The starting design was a nanobody directed against an EthD domain-containing protein. All structures and effects on binding described here were computed, not measured.

Target sequence: MIKVVAVIKAKPELSREEFLHFWNVEHPDYVRKLPGILRYRQNPAIDHRKPWPYSGMAELWFASVADVKVAYEGPEGKELFDHEHHFLADMEWFLAEEVDVPLTPGE

Starting nanobody: EVQLVESGGGLVQPGRSLTLSCAASGFSIIFYTMGWYRQAPGKQRELVAAIAQKKPEYADSVKGRFTISRDNAKNSIYLQMNSLRPEDTALYYCAAQFGNFEDPDYWGQGTQVTVSS

The two are predicted to dock like this:
Amino acid sequence: MIKVVAVIKAKPELSREEFLHFWNVEHPDYVRKLPGILRYRQNPAIDHRKPWPYSGMAELWFASVADVKVAYEGPEGKELFDHEHHFLADMEWFLAEEVDVPLTPGE
Amino acid sequence: EVQLVESGGGLVQPGRSLTLSCAASGFSIIFYTMGWYRQAPGKQRELVAAIAQKKPEYADSVKGRFTISRDNAKNSIYLQMNSLRPEDTALYYCAAQFGNFEDPDYWGQGTQVTVSS
Repeated sequence: MIKVVAVIKAKPELSREEFLHFWNVEHPDYVRKLPGILRYRQNPAIDHRKPWPYSGMAELWFASVADVKVAYEGPEGKELFDHEHHFLADMEWFLAEEVDVPLTPGE
Repeated sequence: EVQLVESGGGLVQPGRSLTLSCAASGFSIIFYTMGWYRQAPGKQRELVAAIAQKKPEYADSVKGRFTISRDNAKNSIYLQMNSLRPEDTALYYCAAQFGNFEDPDYWGQGTQVTVSS
């Protein structure tokens, strides 16, 4: 299983409420259309008195690197990217694997 | 249909500048490493410049003279070529590579750059 990790910065002209509306409310419809998507999580940076270096992080699971390529090559990927231009100033990504580390050794 | 279409080539005098453009259609470039390659007559195709998400890399022969950029909103990349030399004469190709795999997945047809008096 392969995870796309996307680290994002909101457009500076958007309030946090406006940004979260685009991302939490509108954007999931575009992610749901991606072929081969297995799981999706959004991680908004928590509200804090000092700004965080990023606005949040998204996680998208696929069965393989090839499946990520297929999902983003198609028209669904283009539509998803076009929607991001409404609310993102910046996005960086990498492909990741998960290592499950039990807190109790031997489990 | 996936296409990469180069434009902006031409005949220029040494020391002048050109800007090459490559427009992608049929896919989004955002998850691709985009690159410019060139091939002069009788030579092997060589990498000129590549740009992953934000980090450009250049062949030593063009460092400081050429600048690669990408515009994800326009689904395009560019090569600003300054201080052109006769040895920059070549057919210039746009290429797209998913991730860090060895060979590009897609190639354009190329645009000719000729630097001559």

Residues are numbered sequentially along each chain, not by an antibody scheme. The nanobody covered a site built from helices and strands. In CDR1, I30 rested on target F81, and F31 on target Y72 and W93. CDR2 met the strand residues D90, E92 and W93 of the target through Q53 and K54. In CDR3, F98 lay against the target's helical V68 and K69, while D105 and Y106 made polar contacts with target K69 and E73, respectively. Each variant was compared with its parent sequence, the best design up to that point.

## Variant 1: G26K/F98L

G26 in CDR1 only grazed target E73, whereas F98 lay against target V68 and K69. The modelled interface deteriorated sharply. No reliable pose emerged, so the loss could not be assigned to either substitution.

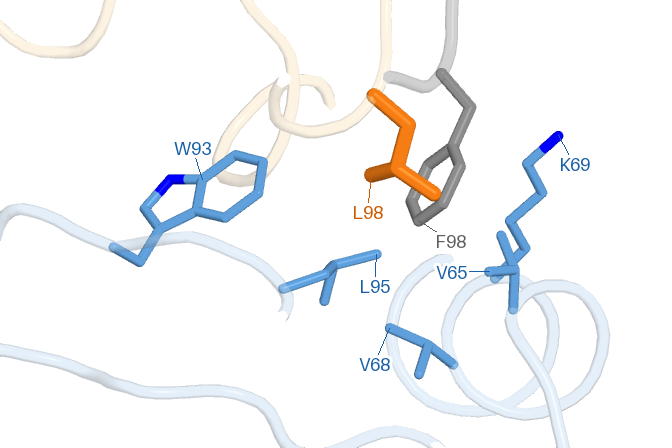
F98L near target V65, V68, K69, W93 and L95, with the old side chain gray, the new one orange and target residues blue. Only one of the repeated predictions is pictured each time, with dashes for its possible hydrogen bonds; some don't hold up in repeat predictions, and the text doesn't count them.

## Variant 2: K54L/F98M

Binder K54 formed salt bridges with target D90 and E92, and F98 sat on the target helix. Replacing both made the modelled interface deteriorate. The pose was uncertain, but removing a positive charge beside acidic residues plausibly contributed.

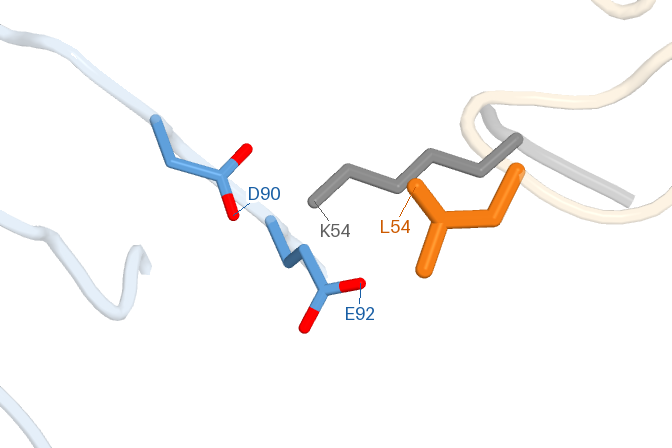
K54L, overlaid on the parent's pose, beside target D90 and E92.

## Variant 3: S28T/F31M

In CDR1, S28 lightly touched target Y72 and F81, and F31 contacted target Y72 and W93. The modelled interface improved, and this variant became the parent sequence. T28 made a backbone-to-backbone hydrogen bond with target E73, and both new residues packed against target F81, although framework A73 lost contact with target H85. M31 retained target Y72 and W93, suggesting that flexible methionine fitted this aromatic cluster well, though neither substitution was tested alone.

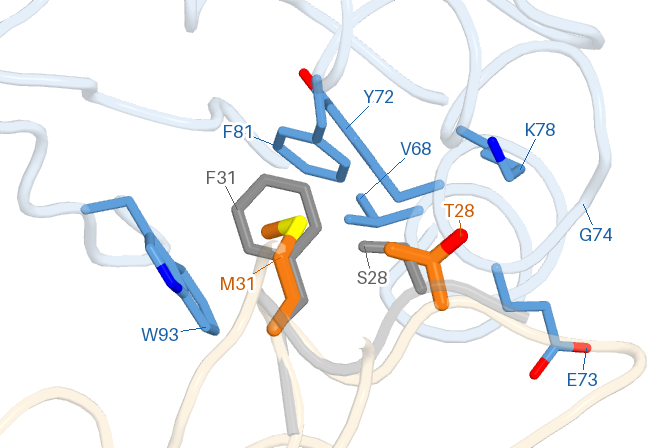
S28T/F31M with target Y72, E73, F81 and W93.

## Variant 4: I30W/Q53W

Binder I30 rested on target F81, while Q53 lay against target W93 and hydrogen-bonded to its backbone. The modelled interface deteriorated greatly, leaving no dependable pose. The tryptophans may have been too bulky for these sites.

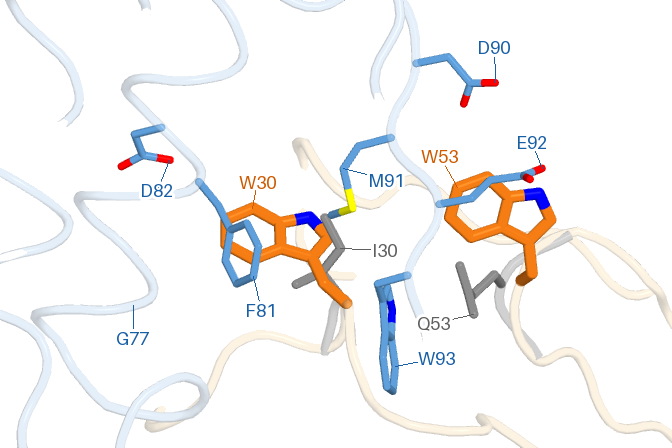
I30W/Q53W, overlaid on the parent's pose, near target F81, E92 and W93.

## Variant 5: F98P/Y106W

In CDR3, F98 covered target V65, V68 and K69, and Y106 hydrogen-bonded to target E73. A large deterioration of the modelled interface followed. The nanobody could not be placed reliably, perhaps because it lacked the phenyl ring, the tyrosine hydroxyl or both.

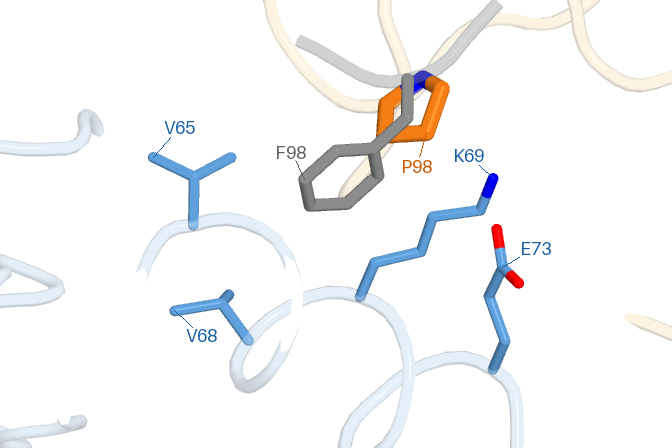
F98P near target V65, V68, K69 and E73.

## Variant 6: N100L

N100 in CDR3 had no consistent contact with the target. The modelled interface was essentially unchanged, and the parent sequence was kept. Leucine found no lasting partner either, which probably explains the indifference.

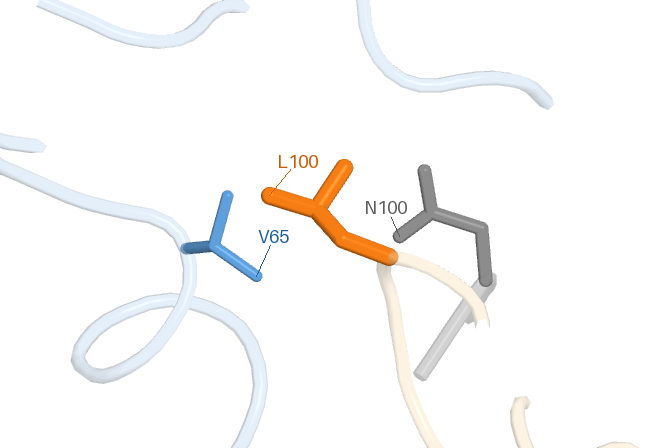
N100L near target V65.

## Variant 7: M31L/F98E

Binder M31 occupied the target's Y72, F81 and W93 cluster, and F98 covered target V65, V68 and K69. With these substitutions the modelled interface deteriorated severely. No pose was trustworthy, but a carboxylate beside the valines would probably be costly, even with lysine nearby.

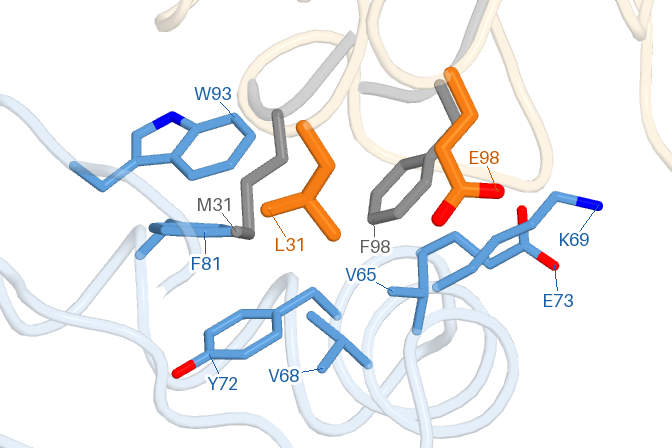
M31L/F98E, overlaid on the parent's pose, with target V65, V68, K69, Y72, F81 and W93.

## Variant 8: Q97G/G99P

Q97 and G99 flanked F98 in CDR3, and neither engaged the target consistently. The modelled interface improved, and both substitutions were carried forward. P99 packed against target V65, F98 extended to target W93, and G97 made no lasting contact. Proline restricts the backbone and glycine frees it, so together they may have seated the loop better.

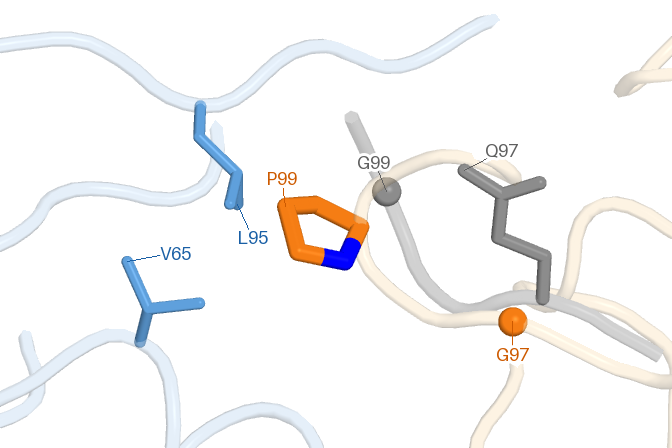
Q97G/G99P near target V65 and L95.

## Variant 9: F27R/M31I

In the new parent sequence, F27 of CDR1 only brushed target E73, while M31 sat in the aromatic cluster. The modelled interface deteriorated markedly. Yet R27 formed a salt bridge with target E73, and I31 kept the cluster and added target K69. The contacts did not explain the loss, although branched isoleucine may have fitted less comfortably.

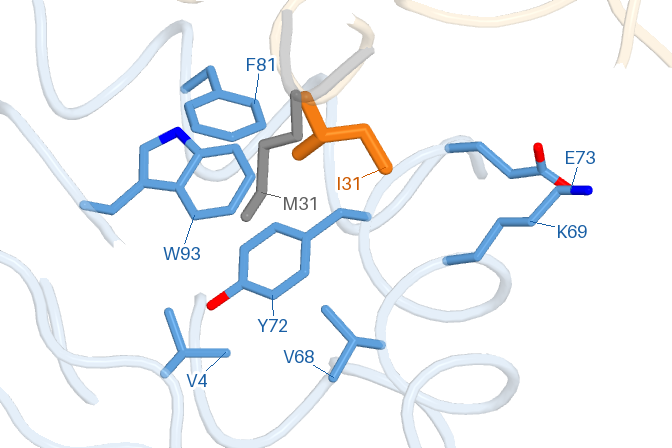
M31I among target K69, Y72, F81 and W93.

## Variant 10: Y32G/F98L

Y32 in CDR1 lay against target K69 and E73, hydrogen-bonding to the latter, and F98 spanned target V65, V68, K69 and W93. The result was a steep deterioration of the modelled interface, with no settled pose. Removing both rings probably sacrificed too much packing surface.

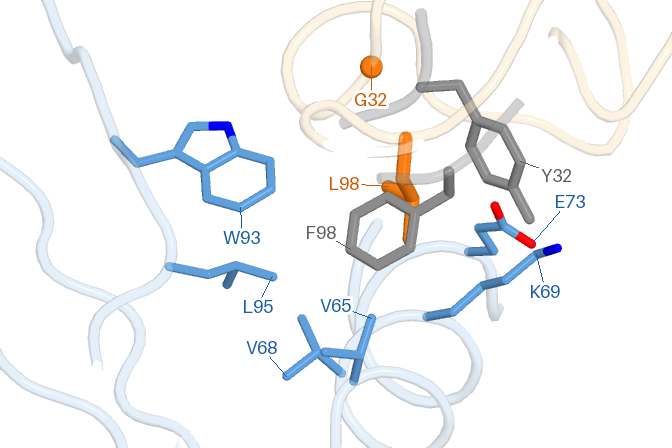
Y32G/F98L near target V65, V68, K69, E73 and W93.

## Variant 11: M31Y/F98M

Binder M31 and F98 both touched target W93, linking the aromatic cluster to the helical valines. The modelled interface deteriorated substantially, and placement was uncertain. Tyrosine may have crowded the cluster, and methionine may have replaced the F98 ring poorly.

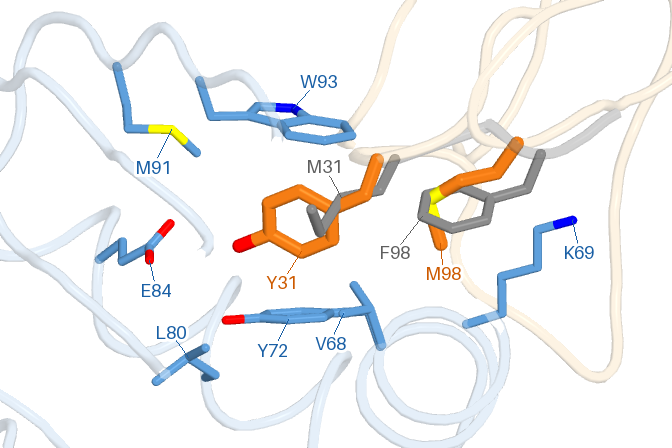
M31Y/F98M near target V68, K69, Y72 and W93.

## Variant 12: Y32K/Q53I

Binder Y32 contacted target K69 and E73, and Q53 hydrogen-bonded to target W93. Here the modelled interface deteriorated sharply. K32 formed a salt bridge with target E73 but sat near the like-charged target K69, while I53 touched W93 without hydrogen bonding. Repulsion and lost polar bonds could both have contributed.

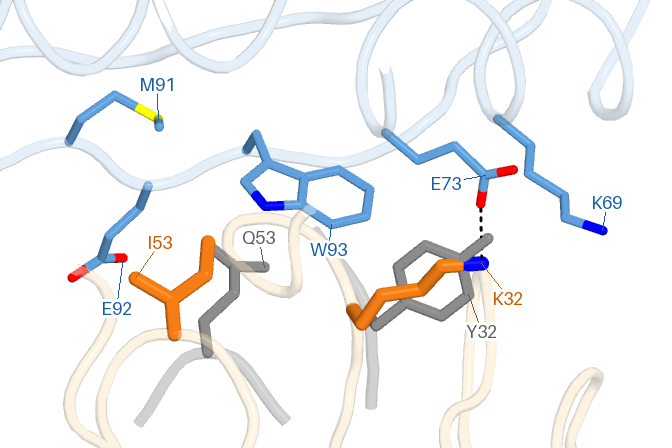
Y32K/Q53I with target K69, E73 and W93.

## Variant 13: Q53N/N100L

Binder Q53 engaged target W93, whereas N100 had no regular partner. The modelled interface deteriorated greatly. N53 kept the hydrogen bonds and P99 gained target L95, but K54 lost its salt bridge to target E92 and F98 lost target W93. Because N100L had been neutral in an earlier parent sequence, the shorter amide may have shifted the pose, at least in this combination.

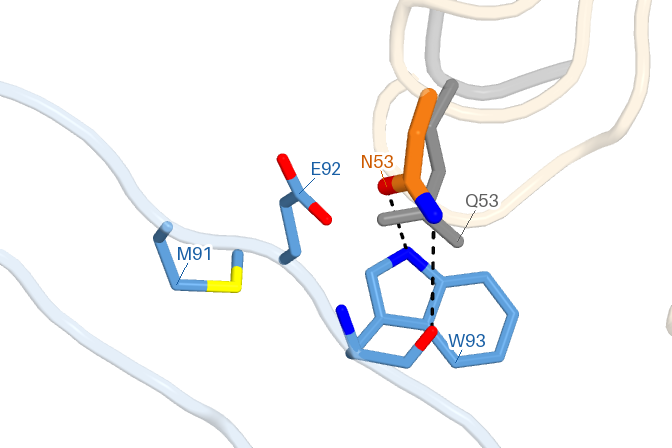
Q53N beside target M91, E92 and W93.

## Variant 14: Y32F

Binder Y32 rested on target K69 and E73 and hydrogen-bonded to E73. Removing its hydroxyl improved the modelled interface, giving a new parent sequence. F32 kept the packing without the bond, while F98 gained target L95 and Y106 packed against target K69. The ring apparently mattered more than the hydroxyl, whose removal may have let neighbouring residues settle closer.

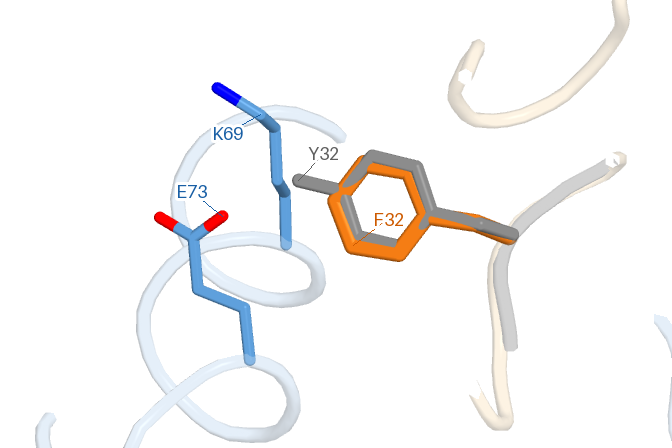
Y32F beside target K69 and E73.

## Variant 15: I30V/Q53N

Binder I30 touched target F81, and Q53 hydrogen-bonded to target W93. The modelled interface held about level, and the parent sequence was retained. V30 still reached target F81, now joined by T28, but N53 only skimmed the strand and F98 lost target L95. Asparagine was therefore tolerated here, and the contacts did not explain the contrast with variant 13.

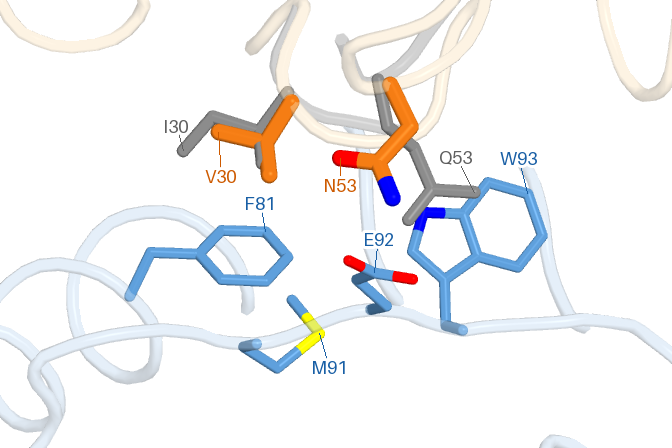
I30V/Q53N with target F81, M91, E92 and W93.

## Variant 16: F32Y/K55I

Binder F32 lay against target K69 and E73, while K55 in CDR2 had no persistent contact. The modelled interface deteriorated. Y32 regained its hydrogen bond to target E73, but the packing gained in variant 14 disappeared. Since I55 also lacked a partner, the restored hydroxyl was the likelier cause.

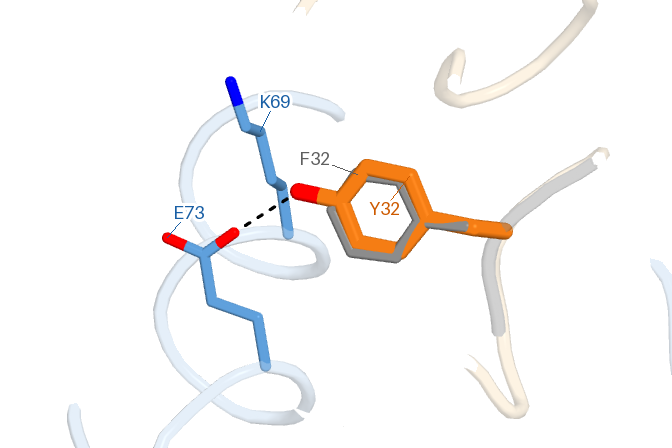
F32Y beside target K69 and E73.

## Variant 17: Q53I

Binder Q53 both packed against and hydrogen-bonded to target W93. This substitution alone made the modelled interface deteriorate. I53 touched target E92 and W93, but nonpolar contact apparently did not make up for the lost hydrogen bonds.

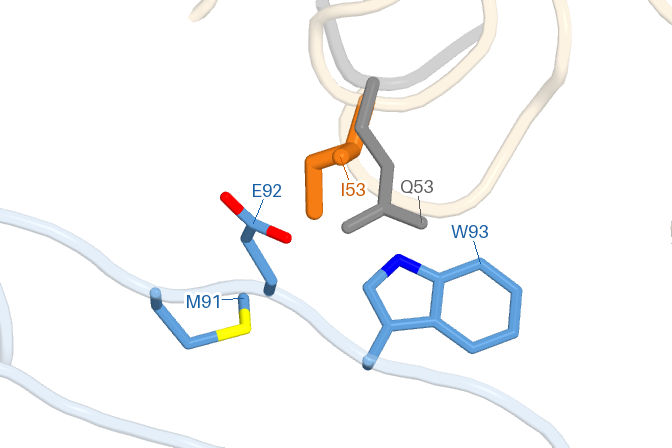
Q53I beside target M91, E92 and W93.

## The final design and the target's preferences

Variant 14 ranked highest overall. It carried S28T/F31M/Y32F/Q97G/G99P, and its modelled interface was confidently placed and greatly improved over the start.

Final sequence: EVQLVESGGGLVQPGRSLTLSCAASGFTIIMFTMGWYRQAPGKQRELVAAIAQKKPEYADSVKGRFTISRDNAKNSIYLQMNSLRPEDTALYYCAAGFPNFEDPDYWGQGTQVTVSS

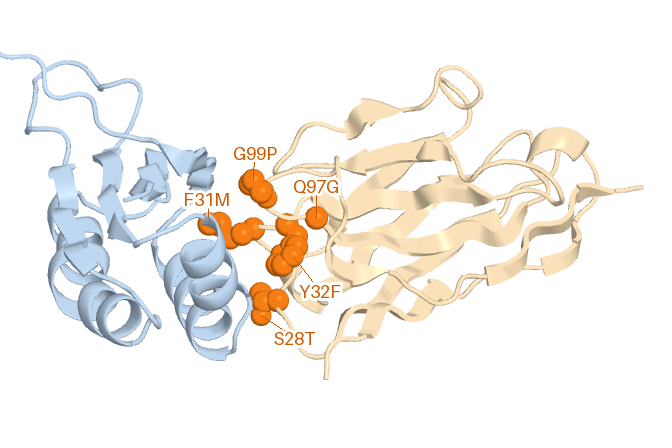
The final complex, with the target pale blue, the binder pale orange and side chains that differ from the start as orange spheres.

The predictions favor a nonpolar core with polar contacts around it. Binder position 98 is best kept as phenylalanine, spanning target V65, V68, K69, W93 and L95. Every variant that replaced it fared worse, although each carried another substitution. Glycine at 97 and proline at 99 are favored as a pair, as are threonine at 28 and methionine at 31, the latter facing target Y72, F81 and W93. An aliphatic residue at 30 suits target F81, and phenylalanine at 32 suits target K69 and E73.

Around this core, the predictions favor keeping binder Q53 for hydrogen bonds to target W93, K54 opposite target D90 and E92, D105 opposite target K69, and Y106 beside target K69 and E73. They argue against isoleucine at binder position 53 and a hydroxyl at 32. Less directly, they also argue against glycine or lysine at 32 and paired tryptophans at 30 and 53. An added salt bridge or hydrogen bond to target E73 did not by itself ensure better predicted binding.